The starting design was a 117-residue nanobody (VHH) directed at 4a-hydroxytetrahydrobiopterin dehydratase from Alphaproteobacteria. All structures here were modeled, and every statement about binding is a prediction drawn from them, not a measurement.

Target sequence: MNEKLLSYFLENNWEVRSDNKTALKVFKFKDFKCAFSWMILLAFVSENQNHHPEWKNVYNKIEVTLTTHDLGMLSERDVNLAKEMDKEFEKYIQKV

Starting nanobody: QVQLQESGGGLVQPGGSLRLSCAASGFTFSSLQLRWYRQAPGEEREFVAFISTGGRYTNYADSVKGRFTISRDNGKNTLYLQMNSLKPEDTAVYFCVAIDQNQDVSWGQGTQVTVSS

Co-folded model of the target and the binder:
Amino acid sequence: MNEKLLSYFLENNWEVRSDNKTALKVFKFKDFKCAFSWMILLAFVSENQNHHPEWKNVYNKIEVTLTTHDLGMLSERDVNLAKEMDKEFEKYIQKV
Amino acid sequence: QVQLQESGGGLVQPGGSLRLSCAASGFTFSSLQLRWYRQAPGEEREFVAFISTGGRYTNYADSVKGRFTISRDNGKNTLYLQMNSLKPEDTAVYFCVAIDQNQDVSWGQGTQVTVSS
């Protein structure tokens, strides 16, 4: 796995697991409607990229785990999806 | 907690330039993801620009792409927004926003930018 790929996750608050196989991030929203709407948008993005996350939604939080199952490790496909997740999240950042 | 103080706002003619600064304290600056947001009168706050902790990754709203440049100086604990080719539509209060490793969000007080002919 190249340094450029790893640097994206590290600089964008994704937790890279110890063997560089997965990246994890928890997205926190104002409420369930915001969380689910973001999840729906990213489901379409994931389908368009033909690359799908492992994820769990509990109320206003979505825990996302990215990996490239064919490789058993992180790849540029994980970075491409993470970028879209991070970009769309900017629309949901609210003043507390 | 993170404290953020914006500066550099003011009155400028269309086509002009301004550089906004945001000084950050109360946390390790290099661990913060940083953003600019803006709010025009009667409107909701909108995203302007993002920069990653190391400065390698940036993103911009379509409305400012090519005109605005976000940057950071981790040695000076300062975030910048260079605004060129300013338009009346850019008139707003501009906010510095930080998100730390725990996903805690902090907002500055804002600095007014007014673009008028």

Residues are numbered sequentially along each chain, not by an antibody scheme. The nanobody's CDR2 wrapped around target E11, with residues S52 through R56 hydrogen-bonding to it, while binder Y57 lay along the same helix. In CDR1, Q33 met the target loop at N12 and N13. Binder R35, Y37 and F47 gathered around target E90, and CDR3 residues I99 and V105 rested on target I93. Framework W107 covered target Q94 and K95.

## Round 1: R35Y

Replacing R35 in CDR1 with tyrosine was predicted to boost binding, and the variant became the reference, the design on which further replacements were made and judged. The ring still packed against target E90 and I93 but gave up arginine's salt bridge to E90. Binder N59 gained a hydrogen bond to E90 as Y37 lost one, and binder N102 and Q103 reached target K28. The benefit may have come from this wider rearrangement.

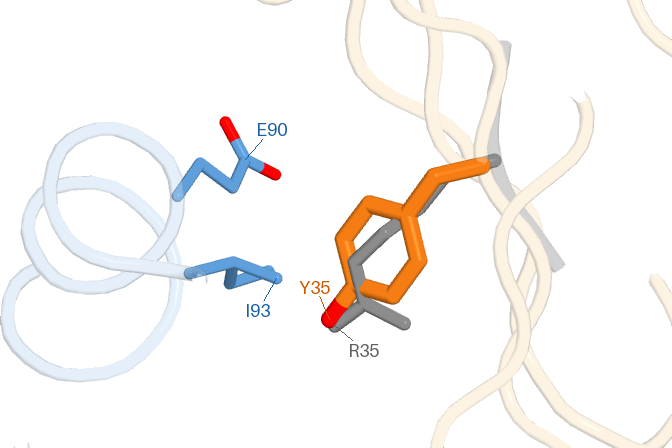
R35Y beside target E90 and I93, with the old side chain gray, the new one orange and target residues blue. The close-ups each come from a single predicted structure, whose polar contacts are dashed; only those that persist from model to model count as bonds in the text.

## Round 2: G54S

In CDR2, G54S was predicted to diminish binding sharply. Serine kept the backbone hydrogen bond to target E11 and added another, but binder T53, G55 and R56 each lost one to that residue. Glycine probably allowed a loop shape that serine could not hold.

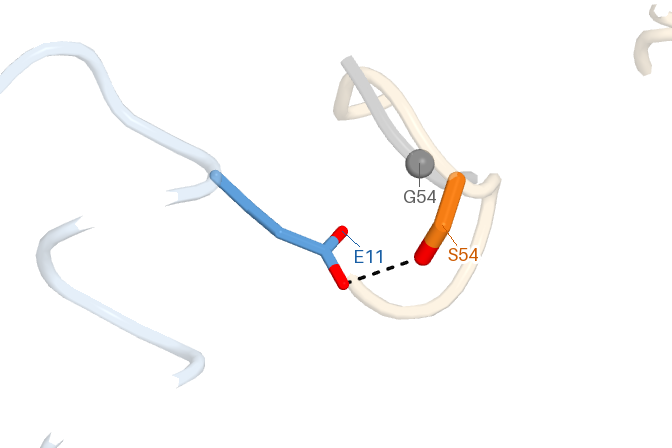
G54S beside target E11.

## Round 3: Y57S

Predicted binding was greatly diminished by Y57S, also in CDR2. Tyrosine had packed against target S7, Y8 and E11 and hydrogen-bonded to S7 and the backbones of K4 and Y8. Serine only grazed the target, suggesting that a hydroxyl was of little use without the ring's reach and surface.

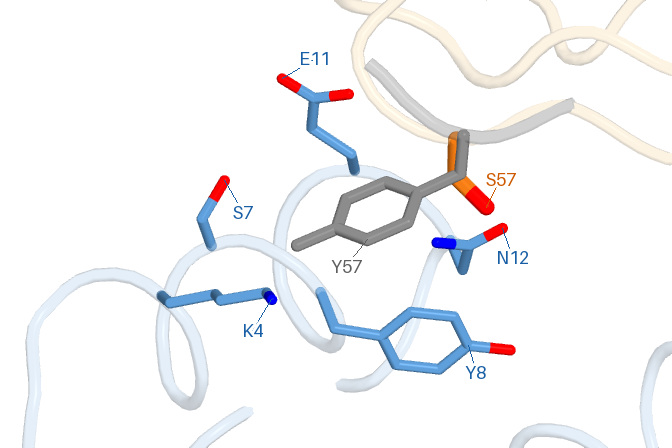
Y57S with target K4, S7, Y8, E11 and N12.

## Round 4: S52L

The CDR2 replacement S52L was predicted to diminish binding severely. Serine had both packed against and hydrogen-bonded to target E11, whereas the leucine variant could not be placed reliably. A larger side chain with no hydroxyl plausibly suited this polar site poorly.

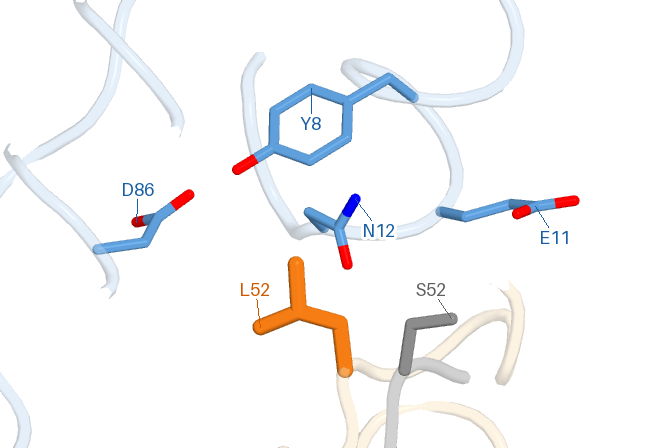
S52L with target Y8, E11, N12 and D86.

## Round 5: S31T

S31T in CDR1 left predicted binding essentially unchanged and was not kept. Both residues merely brushed target N13, so the extra methyl group apparently had little to act on.

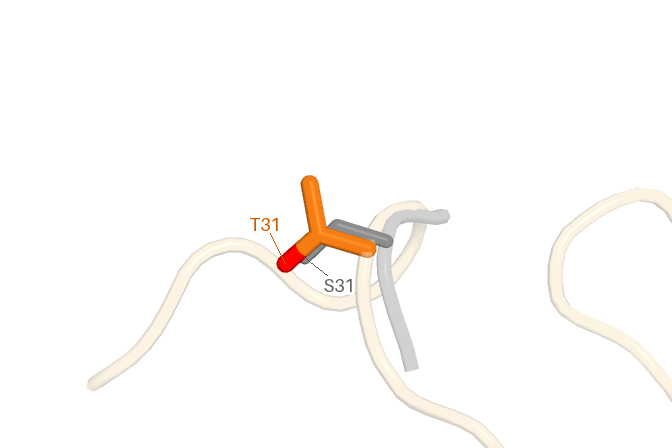
S31T, with no target residue near enough to draw.

## Round 6: S52R

With S52R, binding was predicted to diminish steeply. No dependable pose emerged to show what replaced serine's contacts with target E11. Arginine can pair with glutamate, but its length probably could not be accommodated so close to E11.

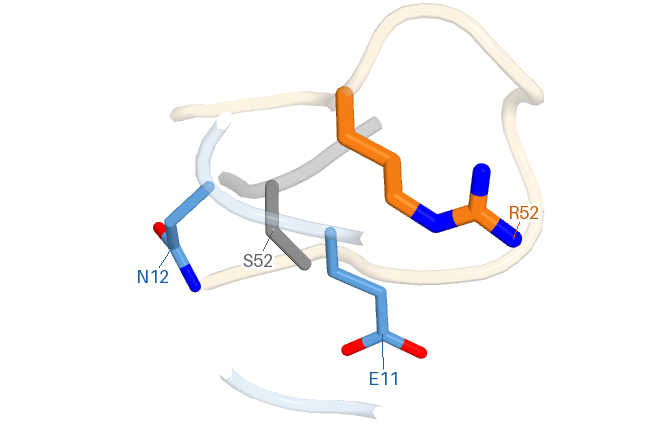
S52R near target E11 and N12.

## Round 7: T53S

Predicted binding held steady with T53S in CDR2, and the reference retained threonine. Serine preserved both hydrogen bonds to the backbone of target E11, one through its own backbone and one through its side chain. Threonine's methyl group seemed dispensable.

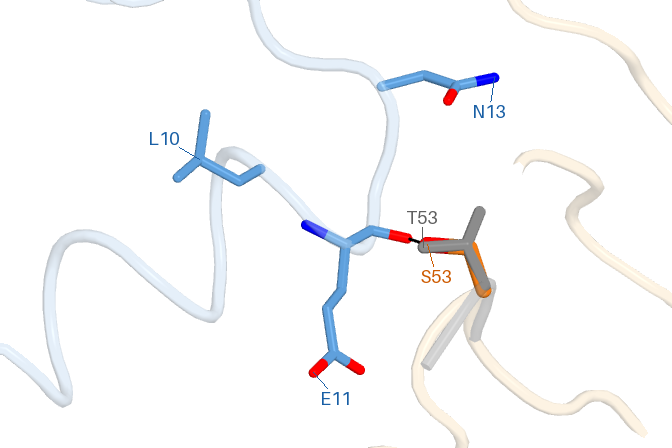
T53S with target L10, E11 and N13.

## Round 8: Q33T

Shortening CDR1 residue Q33 to threonine was predicted to boost binding, and the replacement joined Y35 in the reference. Glutamine had packed against and hydrogen-bonded to target N12 and N13, while threonine only skimmed them. Binder T53 gained packing against target E11. The smaller residue may have let CDR2 settle closer, though the contacts alone did not clearly explain the gain.

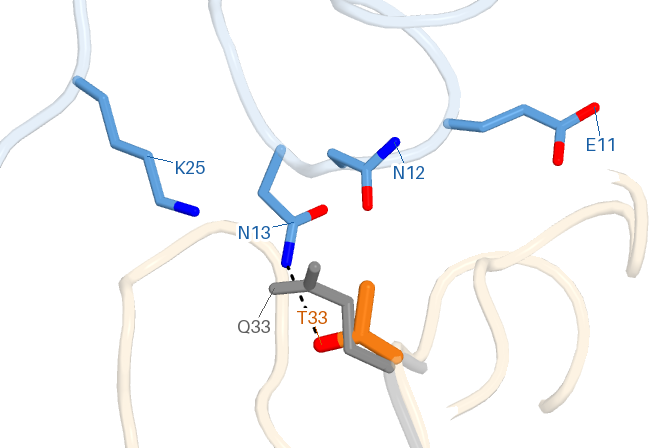
Q33T with target E11, N12, N13 and K25.

## Round 9: Q101H

Q101H in CDR3 made no appreciable difference to predicted binding and was set aside. Histidine, like glutamine, had only glancing contact with target N13, as expected at the edge of an interface.

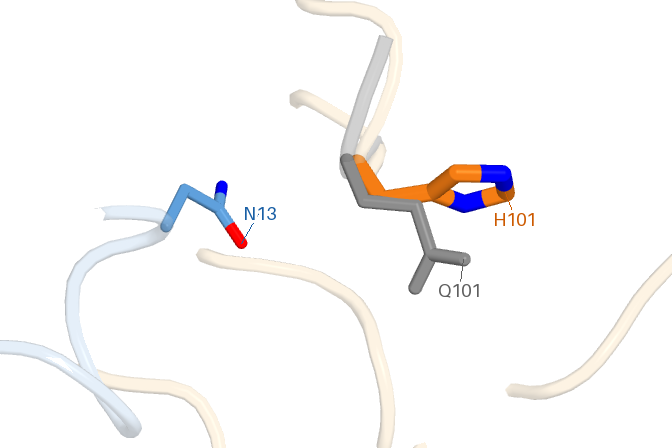
Q101H near target N13.

## Round 10: Y35L

Y35L left predicted binding about level, so tyrosine stayed. In this reference Y35 rested on target I93, whereas leucine leaned on target E90. Binder Y37, F47 and F50 gained contacts nearby, but CDR2 lost two with target E11, and binder D104 lost a salt bridge to target K28. These shifts may have cancelled out.

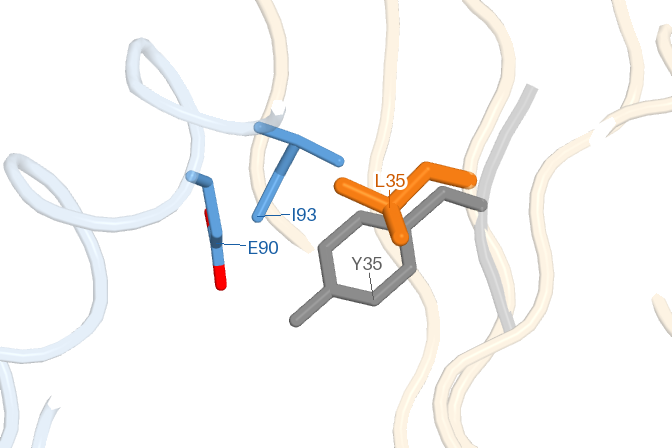
Y35L beside target E90 and I93.

## Round 11: Y57I

Isoleucine in place of binder Y57 was predicted to diminish binding heavily. Tyrosine had lain across target S7, Y8 and E11, and the variant found no trustworthy pose. Together with Y57S, this suggested that neither a hydroxyl nor hydrophobic bulk alone could stand in for tyrosine.

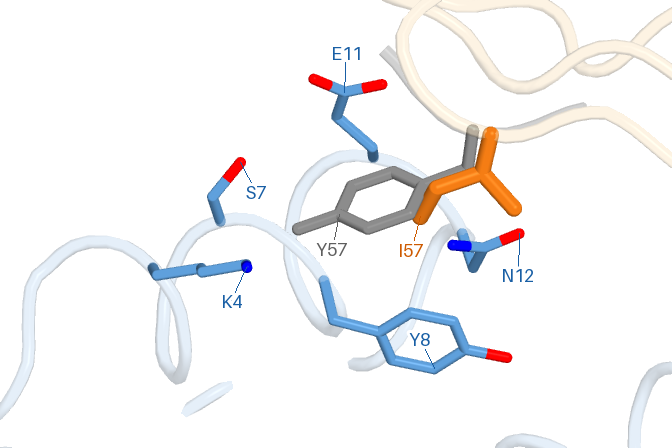
Y57I with target K4, S7, Y8, E11 and N12.

## Round 12: N102D

The CDR3 replacement N102D was predicted to be neutral and was not carried forward. The hydrogen bond to target K28 came from the binder's backbone and survived. The added negative charge formed no salt bridge with that lysine.

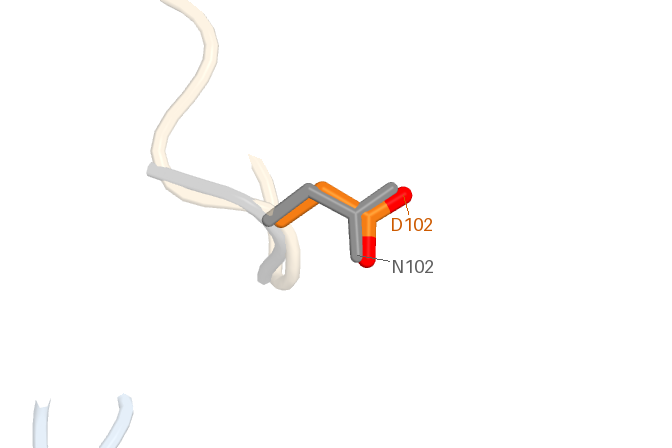
N102D, with no target residue close enough to be shown.

## Round 13: Q103W

Q103W in CDR3 was predicted to boost binding and entered the reference. Glutamine had packed against target K28. Tryptophan instead spread over the target strand at L24, K25 and V26 and hydrogen-bonded to the backbone of N13. Binder T33 also gained packing against target N12 and N13, although T53 lost a hydrogen bond to the E11 backbone. The indole likely suited this patch by combining a broad face with a hydrogen-bond donor.

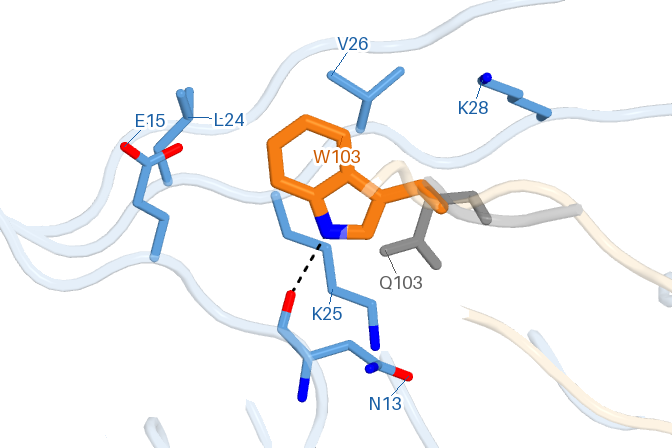
Q103W with target N13, E15, L24, K25, V26 and K28.

## Round 14: Y35M

Methionine at binder position 35 greatly diminished predicted binding. Tyrosine had packed against target I93, but the variant's placement was uncertain. Methionine's flexibility might have mattered, yet no contacts were available to explain why it fared so much worse than leucine had in an earlier reference.

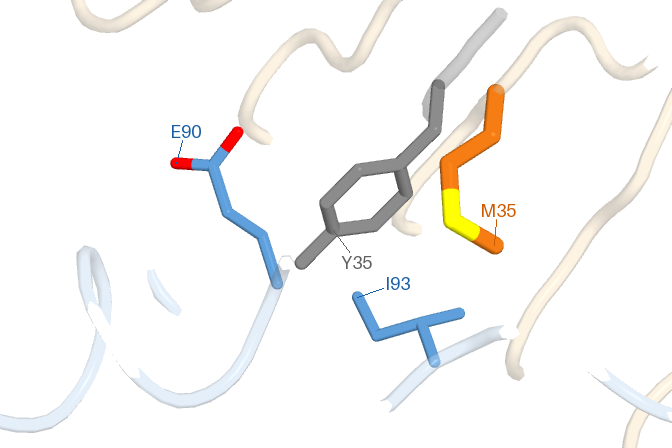
Y35M beside target E90 and I93.

## Round 15: S52T

S52T was predicted to diminish binding drastically, and the model gave no reliable pose. Threonine retained the hydroxyl that serine had offered target E11, adding only a methyl group. Since leucine and arginine had also fared badly, lack of room was the simplest inference.

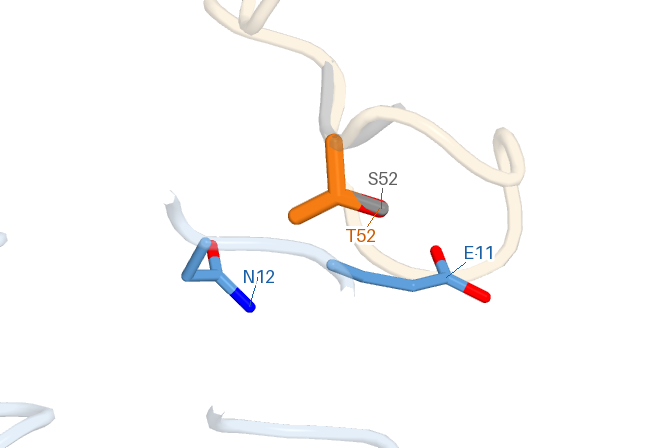
S52T laid onto the earlier design's pose, near target E11 and N12.

## Round 16: T33I

Predicted binding diminished markedly with T33I in CDR1. By now T33 packed against target N12 and N13 and hydrogen-bonded to N13. The isoleucine variant could not be positioned with confidence, perhaps because of its added bulk, its missing hydroxyl or both.

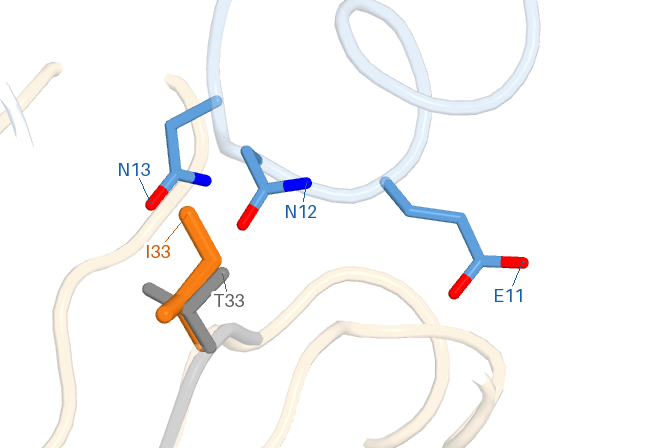
T33I laid onto the earlier design's pose, with target E11, N12 and N13.

## Round 17: T33V

T33V was predicted to diminish binding by a wide margin, again without a dependable pose. Valine has nearly threonine's shape, but its side chain cannot hydrogen-bond to target N13. This pointed to lost polarity, more than size, as the problem it shared with isoleucine.

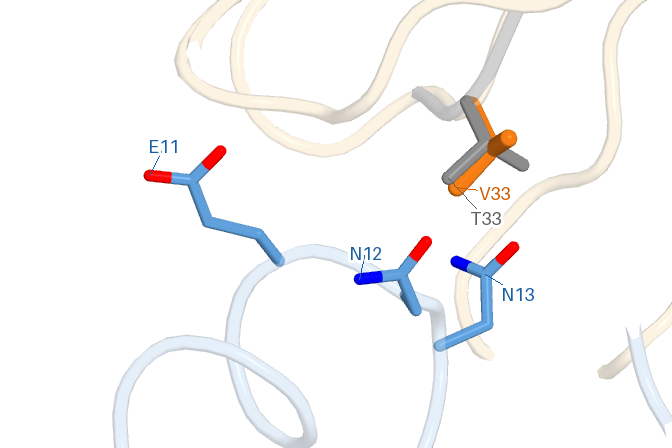
T33V laid onto the earlier design's pose, with target E11, N12 and N13.

## Round 18: I99K

Lysine in place of CDR3 residue I99 was predicted to diminish binding strongly. Isoleucine had packed against target I93. The nanobody now adopted a different pose, with lysine hydrogen-bonding to the backbone of target K95 and touching V96. Putting a charge into a hydrophobic contact probably disfavored the original arrangement.

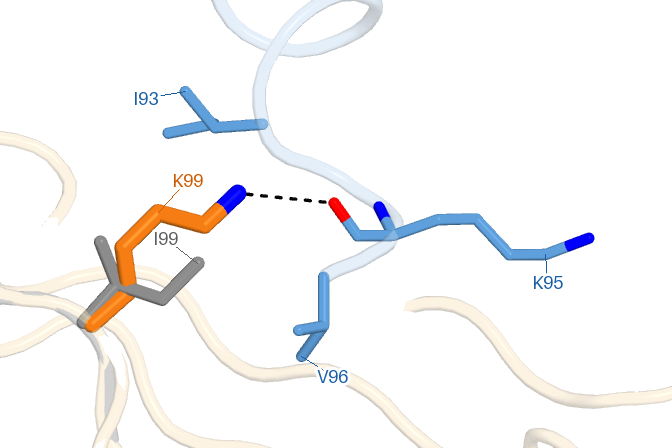
I99K with the old binder laid onto the new pose, beside target I93, K95 and V96.

## Round 19: W103N

W103N was predicted to diminish binding, and tryptophan was retained. Asparagine hydrogen-bonded to the backbone of target V26 but lost the strand packing and the bond to target N13. Binder T33 also lost its hold on N12 and N13. New hydrogen bonds from binder T53 and D100 apparently did not make up for the missing ring.

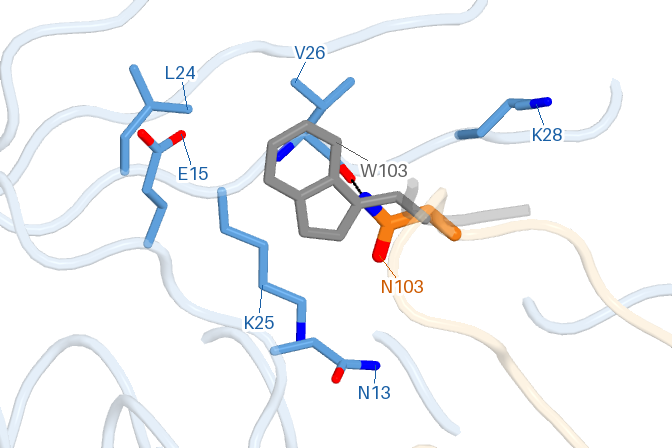
W103N with target N13, E15, L24, K25, V26 and K28.

## The final design and what the target favors

The best design was the reference from round 13, carrying Q33T, R35Y and Q103W. It was predicted to bind far better than the start, and its interface was modeled with confidence.

Final nanobody: QVQLQESGGGLVQPGGSLRLSCAASGFTFSSLTLYWYRQAPGEEREFVAFISTGGRYTNYADSVKGRFTISRDNGKNTLYLQMNSLKPEDTAVYFCVAIDQNWDVSWGQGTQVTVSS

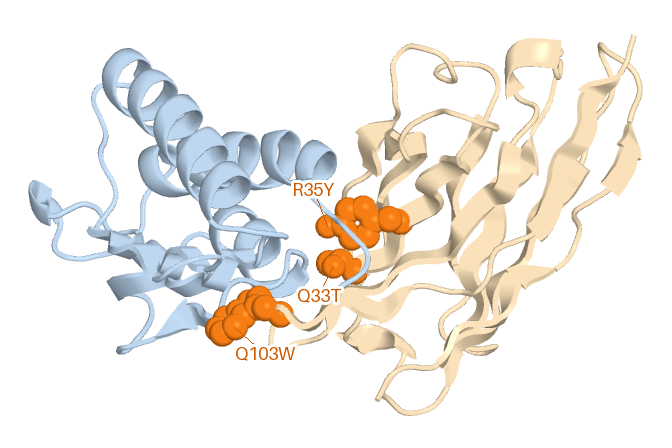
The final complex, with the target pale blue, the binder pale orange and side chains that differ from the start as orange spheres.

The predictions favored a compact CDR2 surrounding target E11 with hydrogen bonds, with serine at binder position 52, glycine at 54 and tyrosine at 57 lying along the helix. Facing target N12 and N13, position 33 did best with small, polar threonine. Near target E90 and I93, the models preferred hydrophobic isoleucine at 99 and tyrosine at 35, where leucine was comparable when tried. At 103, they favored a broad tryptophan ring over the target strand from L24 to V26.

Modest replacements at binder positions 31, 53, 101 and 102 changed little. The predictions argued against enlarging 52 or 54, removing the ring at 57 or 103, making 33 nonpolar, and placing methionine at 35 or lysine at 99. They also favored judging a new hydrogen bond or salt bridge by how the neighboring contacts fared around it.